The target is a zinc protease.

Target sequence: MIKPSQHYLNRLNARFISSLIIYLKIDQFQYRQLTTGEIEMAHSVFGHLINYKEVKIFNIPYLPWQPENIFIAPNGNLFVHPKYFRSDYSSCSTNLQGIFIHEMAHILQFQQQTNVILKGAILQLGYYLSFKKYNPYHYHFIQGKAFSDYNIEQQGDVARDIFLNKIPNIILGK

Starting minibinder sequence: NPRVEILKELKPVMEKQLRALQEFLEKLEAEEAADGGGEPARKRFVRRSLMASARFMIFMVNARIDLIDALIERLQ

Co-folded model of the target and the binder:
Amino acid sequence: MIKPSQHYLNRLNARFISSLIIYLKIDQFQYRQLTTGEIEMAHSVFGHLINYKEVKIFNIPYLPWQPENIFIAPNGNLFVHPKYFRSDYSSCSTNLQGIFIHEMAHILQFQQQTNVILKGAILQLGYYLSFKKYNPYHYHFIQGKAFSDYNIEQQGDVARDIFLNKIPNIILGK
Amino acid sequence: NPRVEILKELKPVMEKQLRALQEFLEKLEAEEAADGGGEPARKRFVRRSLMASARFMIFMVNARIDLIDALIERLQ
């Protein structure tokens, strides 16, 4: 027997999503492949470990309520709010380039069959269960520690710092 | 319509991610059901917190699939 309250919730959810599409003009979304400059930036860090032709950048939020300043790469593609969507991040500020490289690490993780969403949920839980003593969103570079021994969010920051020439390229073996 | 085609390519990837989350939750639910009381209370609390997190992430991924479906319907 179908629950009447579940039917109402499904109808309300559909109305909410339709309103968000109209309000945010998401049905007018654009997408593109990586630019040559973007591939060159990512290649300097990840080399041939990423299949760059499989990657697209969308100017729509991955979630209807995604904050505008948050880039999300949960499924091998990058989802960016229209305000932060750029035609070529290689010509943008160092800060945006660093964010782009961080998210390219999640694309690497996806292409390597890592469940980025599930592992992200586990990290957030560990942070709150430690009463915020363990902060999984920051890392300290440790000489000799392998890239794979950092957690999935730390790996993004490691990749960014390799790009910024702050640490040696421990992803490509140096 | 190229927007519709790209949205249709995204959907199977998200459905695979949803299935992985559901399988993880099912494993936790089986572990919860098999707990005869011999586990430390903290381990039980962590498991139940992971179950709640997995349920939230399943809701989030379903919302993404619903967004994709709504976009396809509107753009057809």

All structures here are computed, so every effect on binding is a prediction rather than a measurement.

## Mutant 1: R64I

We begin in the binder's second helix with R64I, which ranks worse than the starting design. The original arginine lies against target Y62 and L63, whereas the mutant cannot be placed on the target with confidence. Perhaps the short, branched isoleucine lacks the reach for that loop. The starting design remains our parent sequence, the best so far and the one we build on.

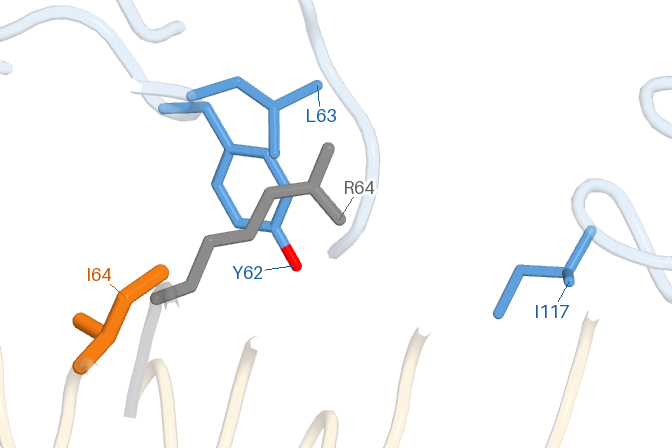
Binder R64I near target Y62, L63 and I117, with the old side chain in gray, the new one in orange and target residues in blue. Here and below, any dashes link polar atoms that lie close in one sampled model; a bond that most other predictions lack is treated as absent in the text.

## Mutant 2: I6F

Over on the first helix, I6F is predicted to weaken binding. The binder's isoleucine nestles among target F29, Y31, K56 and F58, and with phenylalanine no reliable binding arrangement emerges. Both side chains are hydrophobic, so the likely difficulty is shape: a large, rigid ring may not fit this space.

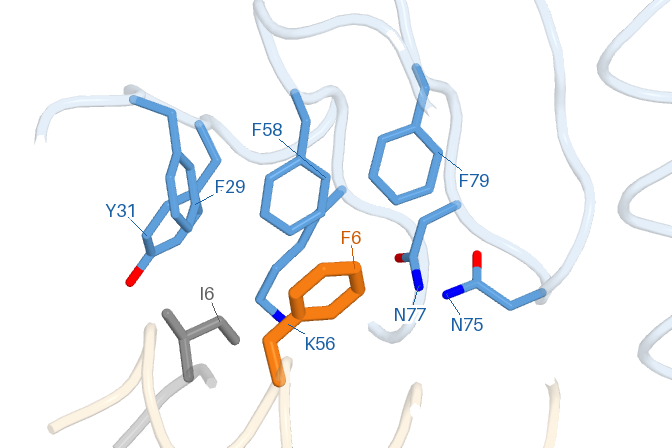
Binder I6F among target residues including F29, Y31, K56 and F58.

## Mutant 3: R3L

One helical turn earlier, R3L gives a poorer predicted binder. In the parent sequence, the arginine rests on target F29 and hydrogen bonds to its backbone. The mutant's placement is uncertain, but we know that a leucine side chain cannot form such a bond, which may account for the loss.

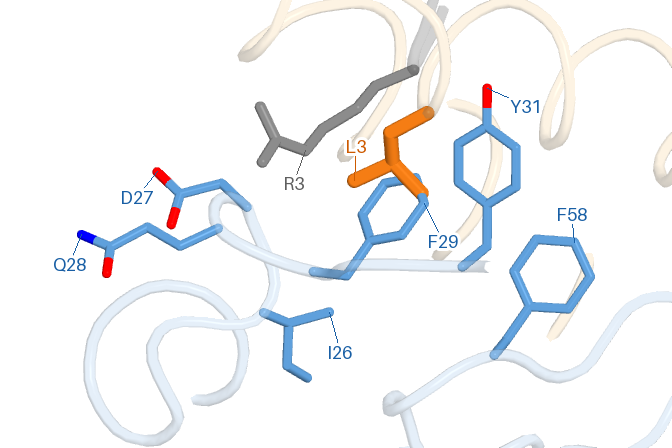
Binder R3L, overlaid on the parent's pose, near target D27, Q28, F29 and Y31.

## Mutant 4: K16H

With K16H, midway along the first helix, the modelled interface deteriorates. The lysine only grazes target Q113, yet replacing it leaves us without a trustworthy model of the complex. So faint a contact does little to explain the result, and we keep the lysine.

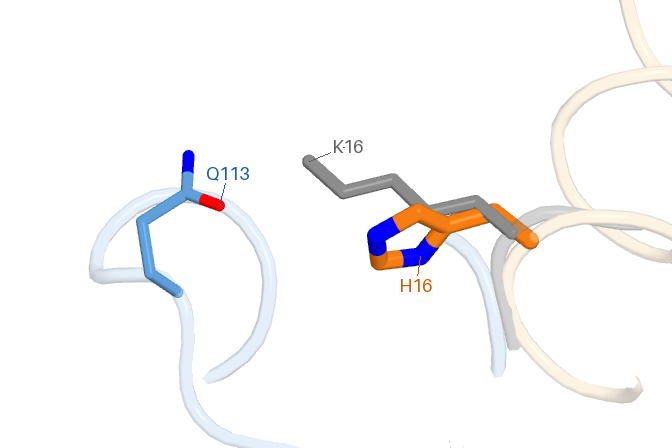
Binder K16H, superimposed on the parent's pose, beside target Q113.

## Mutant 5: Q17F and L71Y

Now we take a substitution in each helix, Q17F and L71Y, and the pair ranks worse. Binder Q17 hydrogen bonds to the backbone of target P74, while binder L71 sits against target I21, I26 and D27. The mutant has no convincing bound position. Losing the hydrogen bond could matter, as could the bulk of either ring, but this comparison cannot separate them.

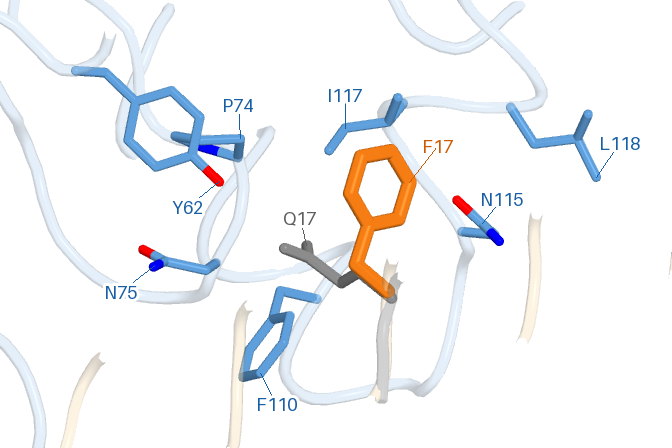
Binder Q17F, laid onto the parent's pose, near target P74, N75, F110 and N115.

## Mutant 6: I6L and M57Y

Combining I6L with M57Y is also expected to weaken binding. Binder I6 occupies the largely aromatic patch around target F29 and F58, and binder M57, on the second helix, covers target I117 and A121. The new contacts are too uncertain to read. Leucine moves a branch point and tyrosine replaces a flexible chain with a ring, so either might spoil the fit. Our parent sequence is still the starting design.

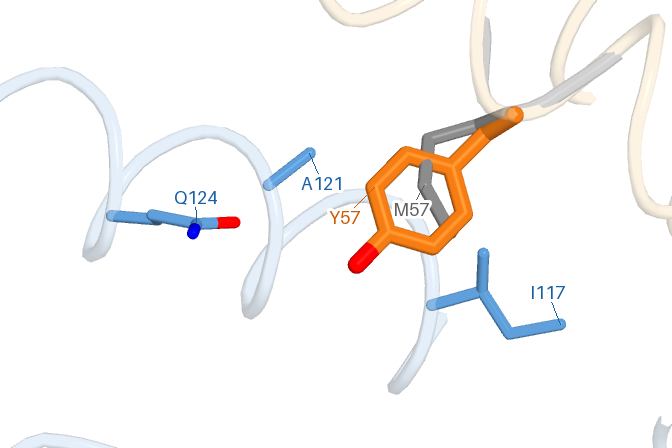
Binder M57Y, overlaid on the parent's pose, with target I117, A121 and Q124.

## Mutant 7: A20E

Next comes A20E in the first helix, and the modelled interface improves. Alanine scarcely reaches target N115, whereas glutamate forms a hydrogen bond with it. A carboxylate is a good acceptor, and the longer side chain plausibly turns a near miss into a useful polar contact. We carry A20E forward in the parent sequence.

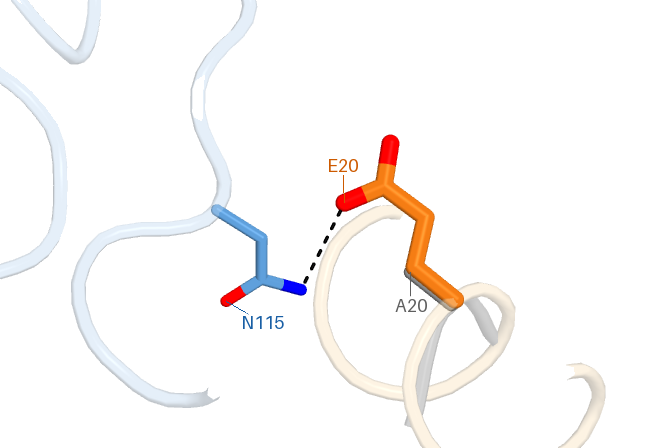
Binder A20E beside target N115.

## Mutant 8: R74Q

Near the end of the second helix, R74Q ranks worse than our updated parent sequence. The arginine lies along target I22 and D27 and makes a salt bridge with that aspartate. Glutamine manages a hydrogen bond to D27, but gives up both the charge pairing and the packing. That bond alone seems to be insufficient compensation, so arginine stays.

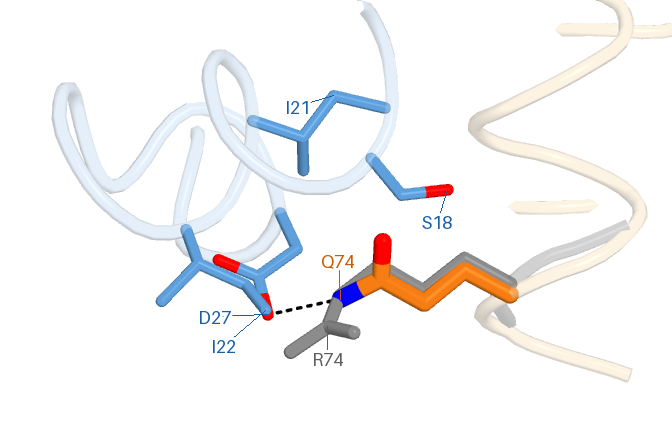
Binder R74Q with target S18, I21, I22 and D27.

## Mutant 9: D66S

On the same helix, D66S leaves predicted binding about where it was. In the current parent sequence, the aspartate leans on target I17, while the smaller serine only brushes target N13 and I17. We can infer that this contact contributes little. The substitution is not carried forward.

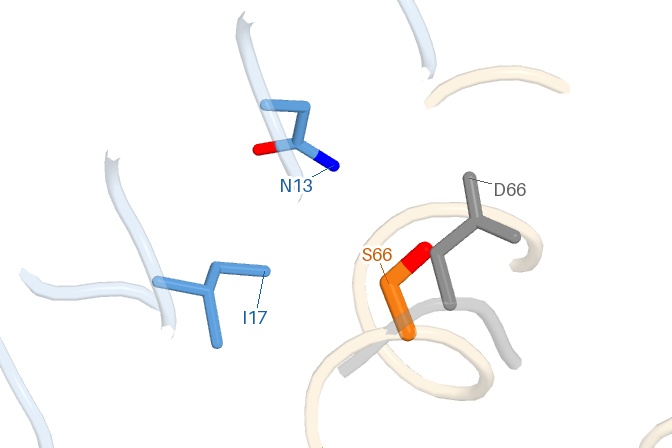
Binder D66S next to target N13 and I17.

## Mutant 10: S53L and V61H

Two substitutions in the second helix, S53L and V61H, together make a far better predicted binder. Serine 53 hardly meets target A121, but leucine settles against both A121 and L125, on a hydrophobic face of a target helix. At binder position 61, valine skims target I117, and histidine makes only glancing contact with I117 and Y62.

Other contacts shift too. Binder M60 now rests on target P64 and binder R64 gains a hydrogen bond to target Y62, while binder L21 loses its packing against target L118. It is tempting to credit the leucine for covering nonpolar surface, but neither substitution is tested alone. Both enter the parent sequence.

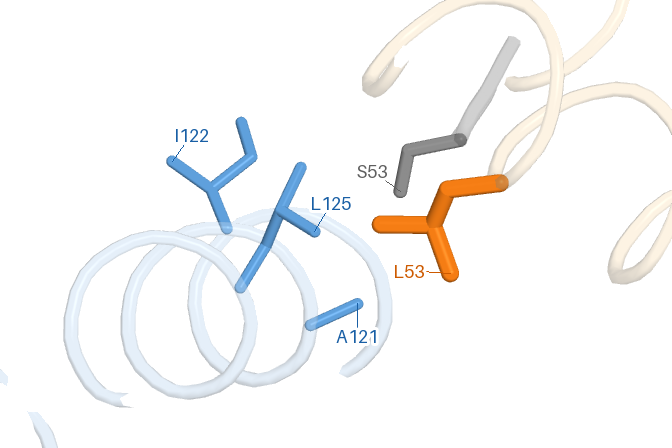
Binder S53L with target A121, I122 and L125.

## Mutant 11: R3I

Back at the start of the first helix, R3I is predicted to weaken binding greatly. Here the arginine contacts target Q28 and F29, still hydrogen bonding to the F29 backbone, and the mutant cannot be docked with any certainty. Leucine and isoleucine have now both fared poorly, which suggests that hydrophobic contact cannot replace arginine's reach and polar tip.

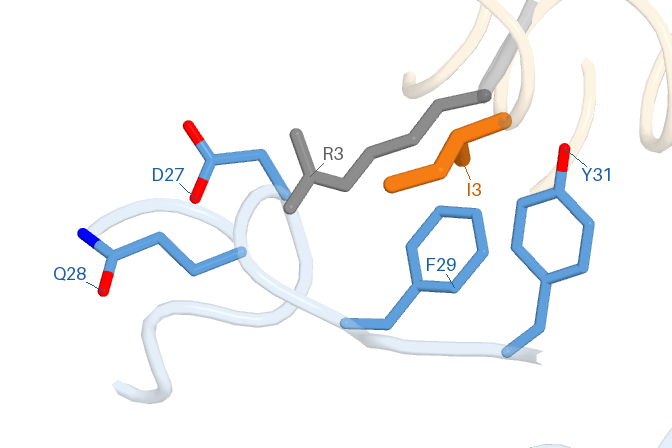
Binder R3I, superimposed on the parent's pose, near target D27, Q28, F29 and Y31.

## Mutant 12: K16R

The conservative substitution K16R ranks about level with the parent sequence. Lysine's slight contact with target Q113 gives way to arginine lying against target F110, without a clear benefit. Recall that histidine ranked worse here, in an earlier background. A long, positively charged side chain may matter more than any particular contact, and we stay with lysine.

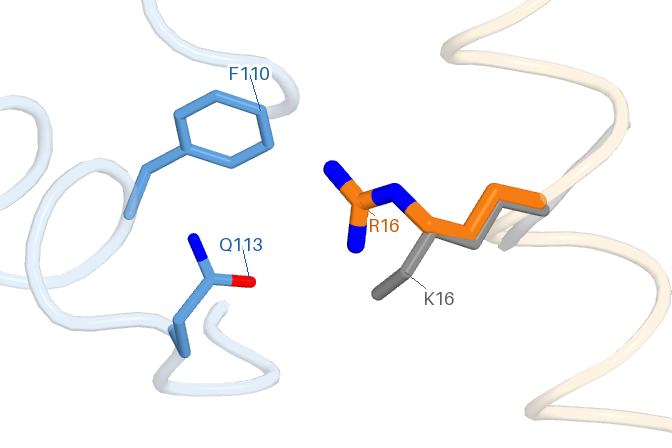
Binder K16R near target F110 and Q113.

## Mutant 13: M14E

Nearby on the first helix, M14E is predicted to strengthen binding. In the current parent sequence, methionine only brushes target Y62 and N75, whereas glutamate hydrogen bonds to Y62. Elsewhere, binder M57 picks up contact with target L118, and binder R64 loses a hydrogen bond to the Y62 backbone. A defined polar contact appears to suit this loop better than a loosely fitted hydrophobic chain. M14E joins the parent sequence.

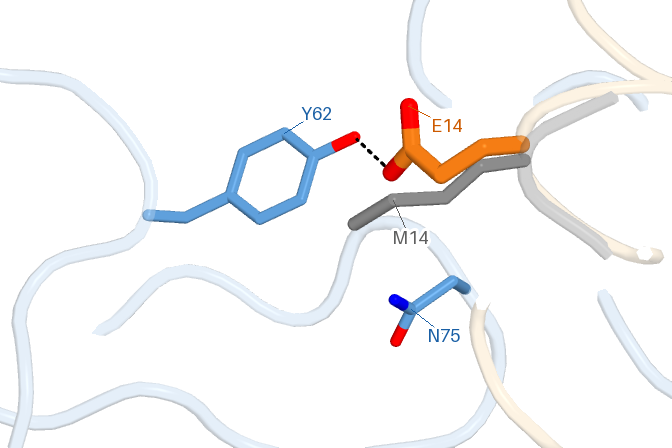
Binder M14E beside target Y62 and N75.

## Mutant 14: Q17F and R74H

When Q17F is paired with R74H, predicted binding is essentially unchanged. Phenylalanine gives up the hydrogen bond to the target's P74 backbone but spreads across P74, N75, F110, N115 and I117. Histidine keeps the packing on target I22 and D27, with a hydrogen bond replacing the salt bridge. Binder R64 also regains its bond to the target's Y62 backbone, and binder A70 meets target I17.

Gains and losses may cancel, or both substitutions may be neutral. Phenylalanine can evidently be accommodated here, which casts some suspicion on L71Y in the earlier pair, although the background differs. We adopt neither substitution.

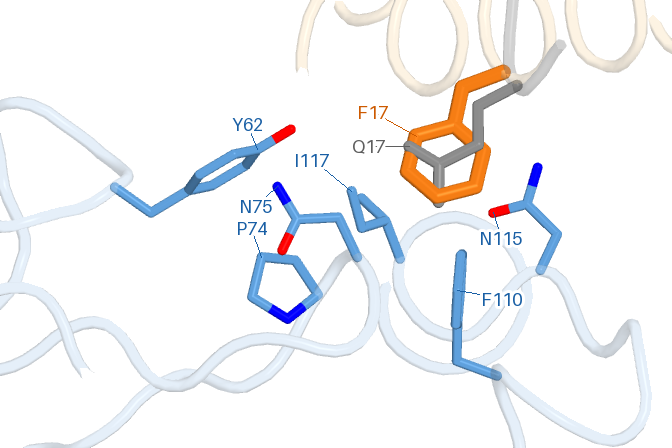
Binder Q17F among target Y62, P74, N75, F110, N115 and I117.

## Mutant 15: I6V

Trimming a first-helix side chain with I6V makes no appreciable difference to the ranking. Valine touches target F29, Y31, K56 and F58, just as isoleucine does. Binder R3 adds a hydrogen bond to the target's D27 backbone and contact with Y31, and binder E9 forms a salt bridge with target K56. Notice that extra contacts need not mean a better rank. The site seems to tolerate a smaller side chain with the same branching, and the parent sequence keeps isoleucine.

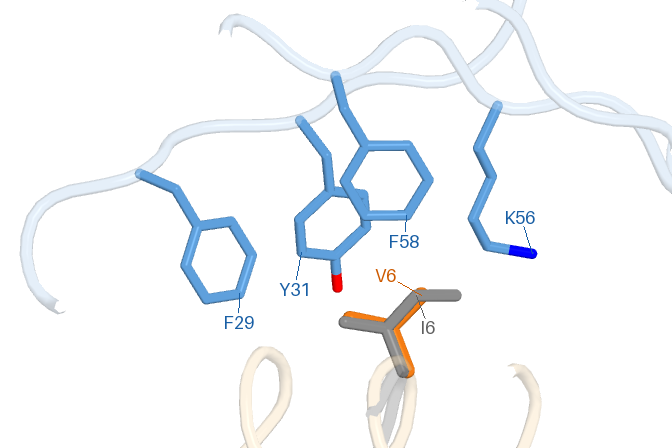
Binder I6V with target F29, Y31, K56 and F58.

## What the target favors

The best design overall carries M14E, A20E, S53L and V61H. It ranks far better than the start, and its interface is predicted with confidence.

Final sequence: NPRVEILKELKPVEEKQLRELQEFLEKLEAEEAADGGGEPARKRFVRRSLMALARFMIFMHNARIDLIDALIERLQ

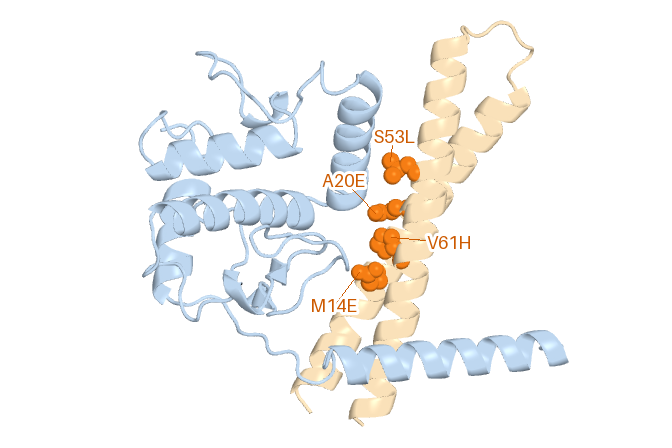
The final complex, with the target in pale blue, the binder in pale orange and side chains that differ from the start as orange spheres.

So what should we take away? Along the binder's first helix, the predictions favor arginine at position 3, reaching the backbone of target F29, and a compact, branched isoleucine or valine at position 6. They favor glutamates at positions 14 and 20, hydrogen bonding to target Y62 and N115. Binder L7, L10, V13, L21 and F24 supply hydrophobic contacts in the model, though none is varied here.

Along the second helix, the favored design lays L50, L53 and M57 against the nonpolar target surface from I117 to L125, with the benefit of L53 seen only alongside H61. It keeps binder R64 beside target Y62, and binder R74 against target I22 and D27. Binder position 16 accepts lysine or arginine, and position 66 accepts aspartate or serine.

The predictions argue against leucine or isoleucine at binder position 3, phenylalanine at 6, histidine at 16, isoleucine at 64 and glutamine at 74, as well as Q17F paired with L71Y and I6L paired with M57Y. Overall, they favor well-fitted hydrophobic side chains on the target's nonpolar patches, and polar side chains long enough to reach hydrogen bonding partners in its loops.